Side-chain substitutions in a nanobody designed against a DUF523 protein

The target is a bacterial DUF523 domain-containing protein with this sequence: MILVSACLIGLKCRYDGTNAFCNELMDFLKDKNYLPVCPEQLGGLPTPRAPAVIVGGDGFDVQKLKARVINEAQEDVTFNFLQGAKKTLELADLFGVERCYLKERSPSCGVNWVYKKEGLSRGCGVTTALLLKNGYAIIGV

The starting nanobody, numbered sequentially along its chain, is: QLQLVESGGGLVQAGGSMRLSCAASRNIRPLATGWHRQAPGKQRELVAKIVIGRIDYADSVKGRFTISRDNTKNTVYLQMNSLKVEDTAVYYCAASYNSPRLDYWGQGTQVTVSS

All structures and binding effects described here are computed, not measured.

The first design carries P100K, in CDR3, and its predicted affinity is higher than that of the starting nanobody. Pro100 rests against the target's Val111, whereas lysine donates a hydrogen bond to that residue's backbone. Nearby, the binder's Tyr97 meets target Arg99, and the binder's Ser99 bonds to the backbone of target Gly140 and now uses its own backbone to engage target Asn112. Removing the rigid proline may let the loop settle differently. This design becomes the incumbent, on which further substitutions are made.

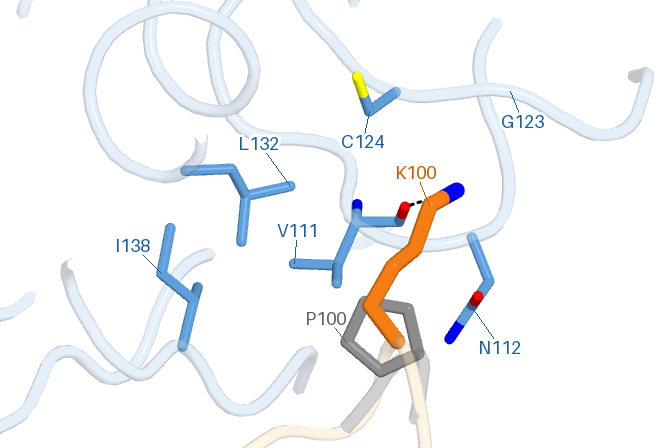
P100K beside target Val111 and Asn112, with the old side chain gray, the new one orange and target residues blue. In every panel, a dashed line is a polar contact in that particular model; the text counts only contacts that most of the models share.

K49Q+R54L+D56V, all in CDR2, is expected to enhance affinity. Leu54 keeps the arginine's packing against target Glu104 and Val141 without holding a positive charge near target Arg105. Neither Gln49 nor Val56 makes a lasting contact, while the binder's Ala32 comes to lie against target Ile139. Relief of repulsion is a plausible cause, although the three effects cannot be separated. All three substitutions are carried forward.

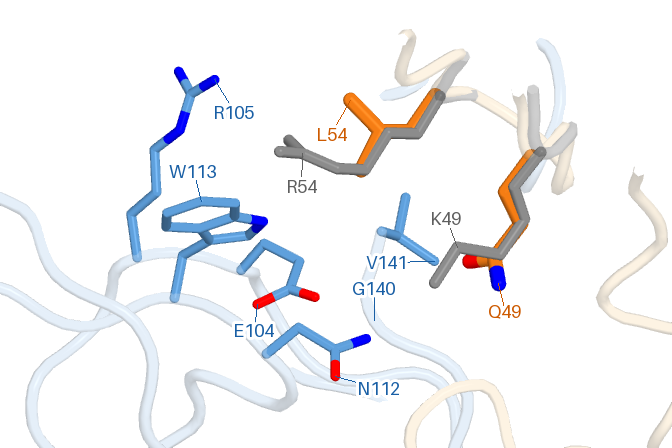
R54L and K49Q with target Glu104, Arg105, Asn112 and Val141.

With A32S+Y97E+R101D, predicted affinity is essentially unchanged. Glu97 turns a packing contact with target Arg99 into a salt bridge, and the binder's Pro30, Ile52 and Asn98 pick up target Arg99, Tyr101 and Ala137, respectively. However, Ser32 only grazes target Ile139, and Pro30 leaves target Phe28. Position 101 stays unengaged. The gains and losses may cancel, and the incumbent is retained.

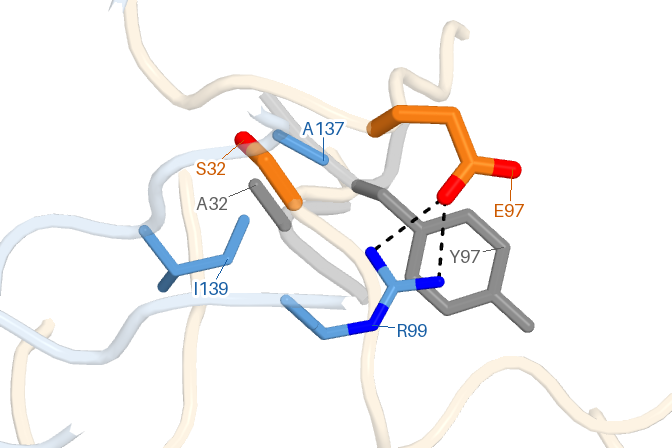
Y97E and A32S with target Arg99, Ala137 and Ile139.

A32S alone brings a large predicted loss. Ala32, in CDR1, lies against target Ile139, and the serine variant cannot be placed reliably on the target. A hydroxyl may suit this nonpolar neighbour poorly, a cost that the accompanying substitutions apparently offset in the previous design.

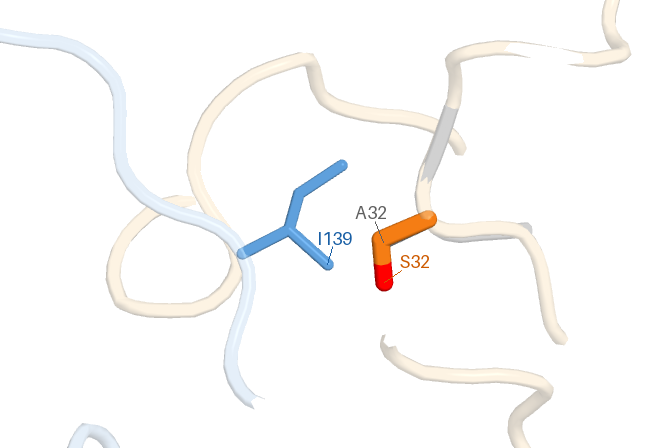
A32S near target Ile139, with the variant laid onto the incumbent's pose.

R29S+L54I+Y97H is expected to reduce affinity sharply. In the incumbent, Arg29 pairs with target Asp27 and lies on Phe28, Leu54 touches target Glu104 and Val141, and Tyr97 meets target Arg99. Serine has neither arginine's charge nor its reach, but no dependable structure emerges, and the loss cannot be assigned to one substitution.

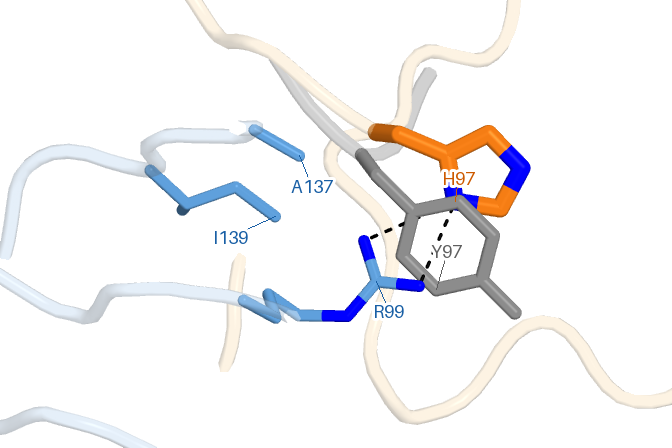
Y97H with target Arg99, Ala137 and Ile139.

For I52Y+S99N+K100T, predicted affinity is much lower. The incumbent's Ile52 fits against Glu24, Leu25 and Phe28 on a target helix, while its Ser99 and Lys100 hydrogen-bond to the target's main chain. Larger side chains at 52 and 99 might crowd these sites, though the variant's placement is too uncertain to show this.

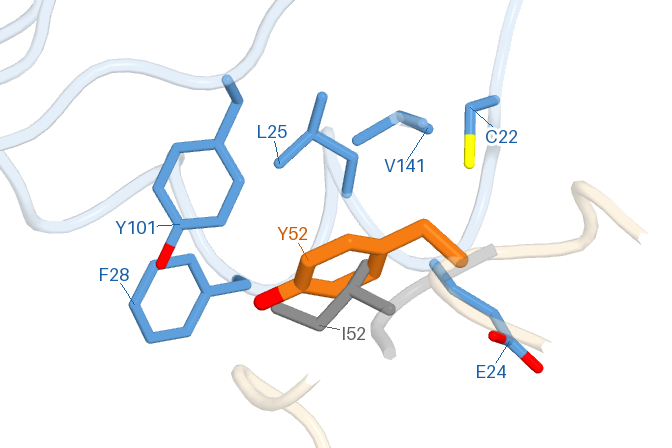
I52Y among target Glu24, Leu25, Phe28 and Tyr101.

R29Y+L54R+K100P, which includes two reversions to starting residues, gives a large predicted loss. Tyr29 still lies on target Phe28 but cannot form the salt bridge to Asp27. Arg54 keeps target Glu104 and loses Val141, and Pro100 trades a hydrogen bond for packing against target Val111 and Leu132. The binder's Ser99 also loses its bond to target Asn112. New contacts, including a salt bridge from binder Arg69 to target Glu24, evidently do not compensate.

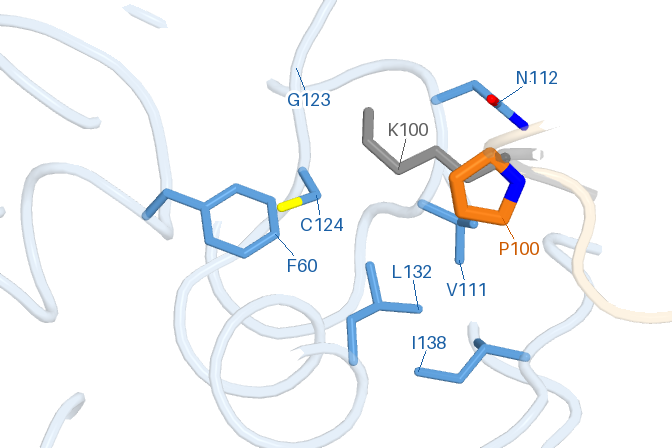
K100P with target Val111, Asn112 and Leu132.

With R101D alone, predicted affinity is lower. Neither residue at this CDR3 position contacts the target consistently, but neighbouring Lys100 loses its hydrogen bond to target Val111. The charge reversal may therefore act indirectly, through the shape of the loop.

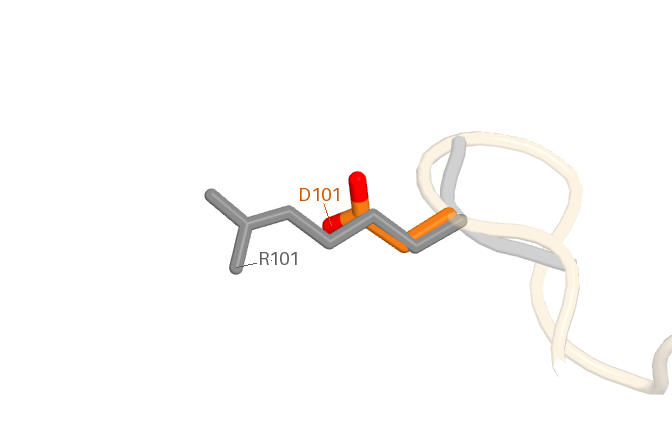
R101D, with no target residue close enough to be drawn.

S96G, also in CDR3, is expected to reduce affinity greatly. Ser96 only brushes target Ile139, so its contacts do not explain the result, and the variant has no well-defined binding mode. Glycine's extra backbone freedom may unsettle the loop in this sequence context.

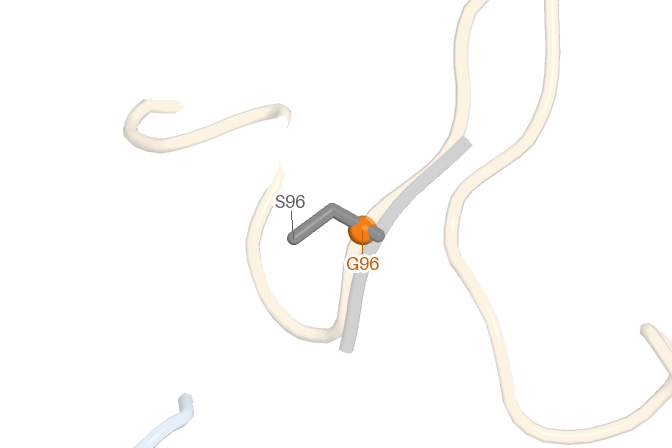
S96G laid onto the incumbent's pose, with no target residue close enough to be drawn.

The combination S96G+Y97E+R101D yields a predicted gain. Glu97 again forms a salt bridge with target Arg99, and the binder's Pro30, Ile52 and Asn98 again reach target Arg99, Tyr101 and Ala137. This time Pro30 also keeps target Phe28. Positions 96 and 101 remain peripheral, while Ala32 parts from target Ile139 and Lys100 loses its bond to target Val111. Two substitutions that are unfavourable singly are thus accommodated alongside Y97E, perhaps because a more flexible loop is useful once a charge pair anchors it. This design is the new incumbent.

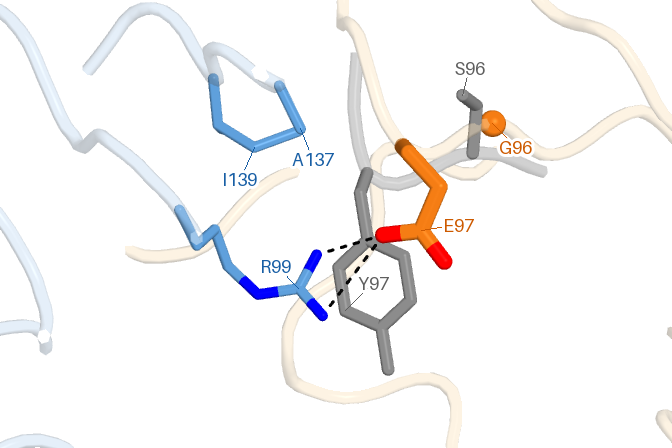
Y97E and S96G with target Arg99, Ala137 and Ile139.

On that background, S99G lowers predicted affinity. Glycine preserves the backbone-to-backbone hydrogen bond with target Ile138 but gives up serine's packing against Ile139 and its bonds to Asn112 and Gly140. The binder's Glu97 and Asn98 find some new partners, yet the packing just acquired by Pro30, Ile52 and Asn98 disappears. The small serine side chain appears to help position the wider interface.

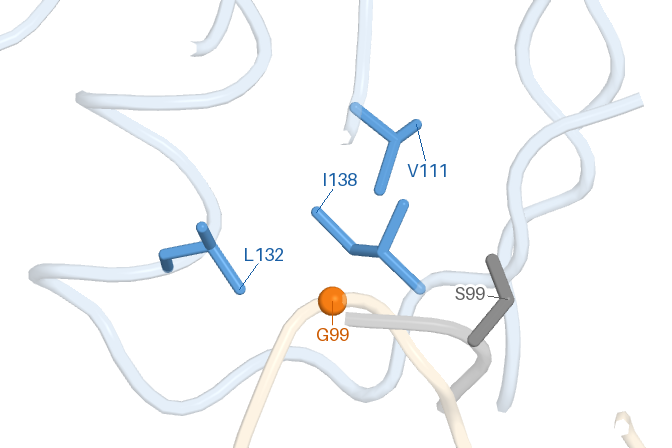
S99G near target Val111, Leu132 and Ile138, with the incumbent laid onto the new pose.

A large predicted loss follows from R29Y+V51I+I52T. The replaced residues all make contacts: Arg29 with target Asp27 and Phe28, Val51 with target Ile139, and Ile52 with the target helix and Tyr101. No trustworthy complex is obtained. Removing a charge pair and putting a smaller, polar threonine in a largely nonpolar site are both possible causes.

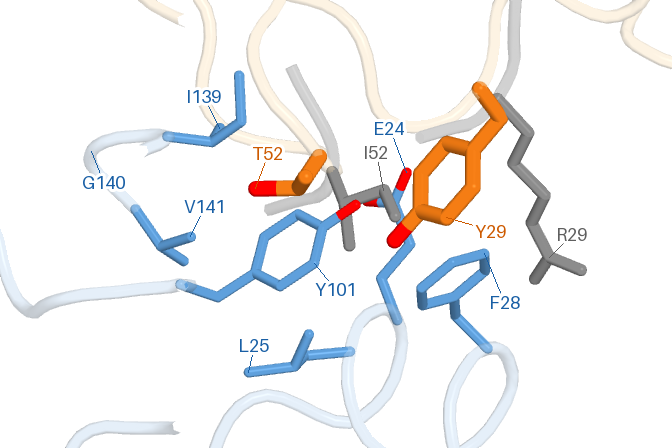
I52T and R29Y near target Glu24, Leu25, Phe28 and Tyr101, with the variant laid onto the incumbent's pose.

V56L+E97D+K100G has much lower predicted affinity. In the incumbent, Val56 now rests on target Trp113, which leucine only skims. Asp97 retains the salt bridge to target Arg99, and position 100 makes only glancing contacts before and after. The binder's Asn98, however, loses both its packing against target Ala137 and its hydrogen bond to the Ile138 backbone. The shorter acid or the added glycine may displace CDR3, so a surviving salt bridge does not guarantee an intact interface.

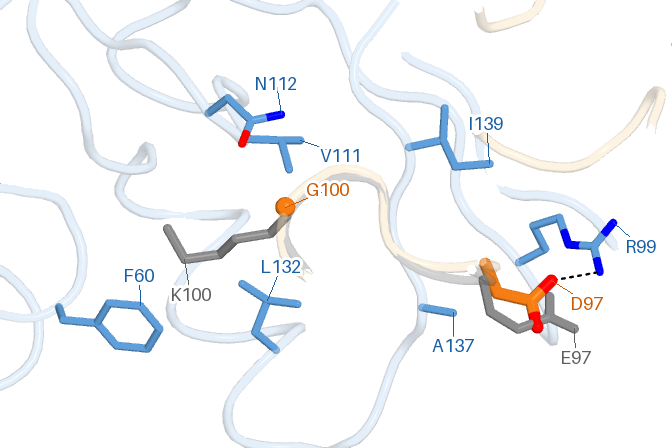
E97D and K100G with target Arg99, Val111, Asn112 and Ala137.

I52F+G96V+K100L is expected to reduce affinity substantially. Phe52 touches the same target residues as isoleucine, Val96 remains marginal, and Leu100 gains target Leu132. Elsewhere, although Leu54 reaches target Cys22, Pro30 loses target Arg99, Val51 loses target Ile139, and Asn98 loses its bond to target Ile138. The added hydrophobic bulk seems to shift the binder away from established contacts.

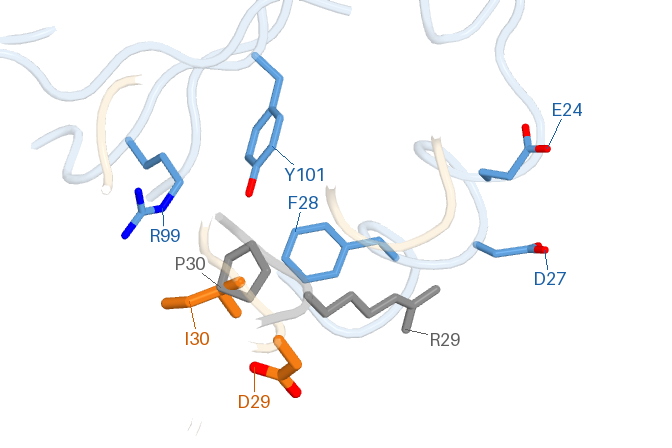
P30I and R29D with target Asp27, Phe28, Arg99 and Tyr101.

That pair of CDR1 substitutions, R29D and P30I, belongs to R29D+P30I+K100G, which is tried on the same incumbent just before I52F+G96V+K100L and gives a large predicted loss. Aspartate replaces the arginine paired with target Asp27, so like charges would face each other. Pro30, which lies against target Phe28 and Arg99 and bonds through its backbone to Tyr101, is also removed, as is the loosely engaged Lys100. Repulsion and a less constrained CDR1 are reasonable suspects, but the variant's orientation is unresolved.

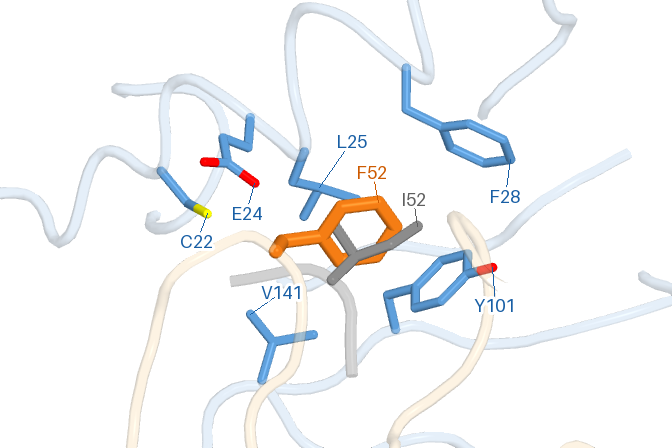
I52F among target Glu24, Leu25, Phe28 and Tyr101.

With N98M, predicted affinity is far lower. The binder's Asn98 lies against target Ala137 and hydrogen-bonds to the backbone of Ile138. Methionine has no side-chain amide to offer such a bond, which suggests that polarity matters here, although its own contacts cannot be established.

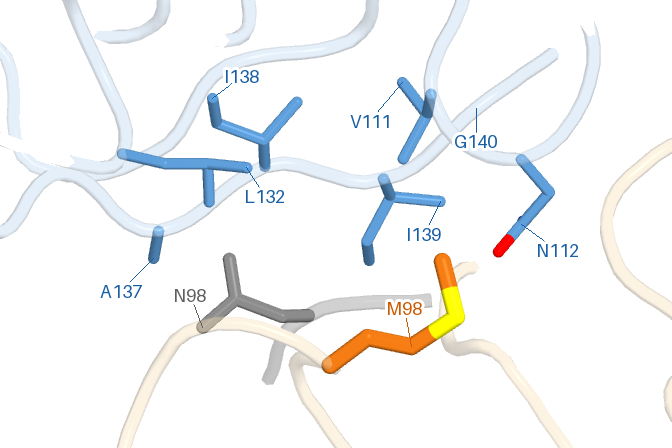
N98M with target Ala137, Ile138 and Ile139.

The best design overall carries K49Q+R54L+D56V+S96G+Y97E+P100K+R101D. Its predicted affinity is far higher than the starting nanobody's, and its interface is modelled with confidence. Its sequence is: QLQLVESGGGLVQAGGSMRLSCAASRNIRPLATGWHRQAPGKQRELVAQIVIGLIVYADSVKGRFTISRDNTKNTVYLQMNSLKVEDTAVYYCAAGENSKDLDYWGQGTQVTVSS

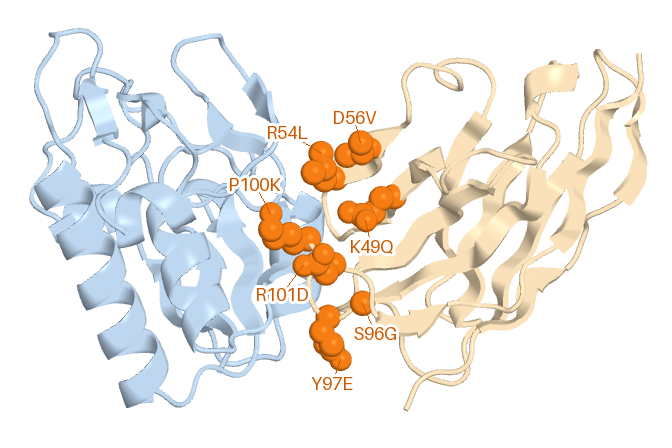
The final complex, with the target pale blue, the binder pale orange and side chains that differ from the start as orange spheres.

The predictions favour a binder that engages both the target helix around Phe28 and the target strand from Ile138 to Val141. At the helix, they favour a positive Arg29 opposite target Asp27, with Pro30 and an aliphatic Ile52 against target Phe28 and the Gly53 backbone bonded to target Glu24. Modest nonpolar side chains at binder positions 51, 54 and 56 cover target Ile139, Val141 and Trp113. These preferences rest on modelled contacts and combined substitutions. Along the strand, single substitutions give more direct support for the small, polar Asn98 and Ser99, which bond to the target backbone. Beside them, Glu97 pairs with target Arg99 and is favoured in the company of Gly96 and Asp101, and lysine is preferred to proline at 100.

The predictions argue against removing the positive charge at binder position 29, placing one at 54 near target Arg105, making 52 aromatic or polar, or stripping the hydrogen-bonding groups from 98 and 99. They also disfavour A32S, S96G and R101D made singly, each of which has to be judged together with the substitutions around it.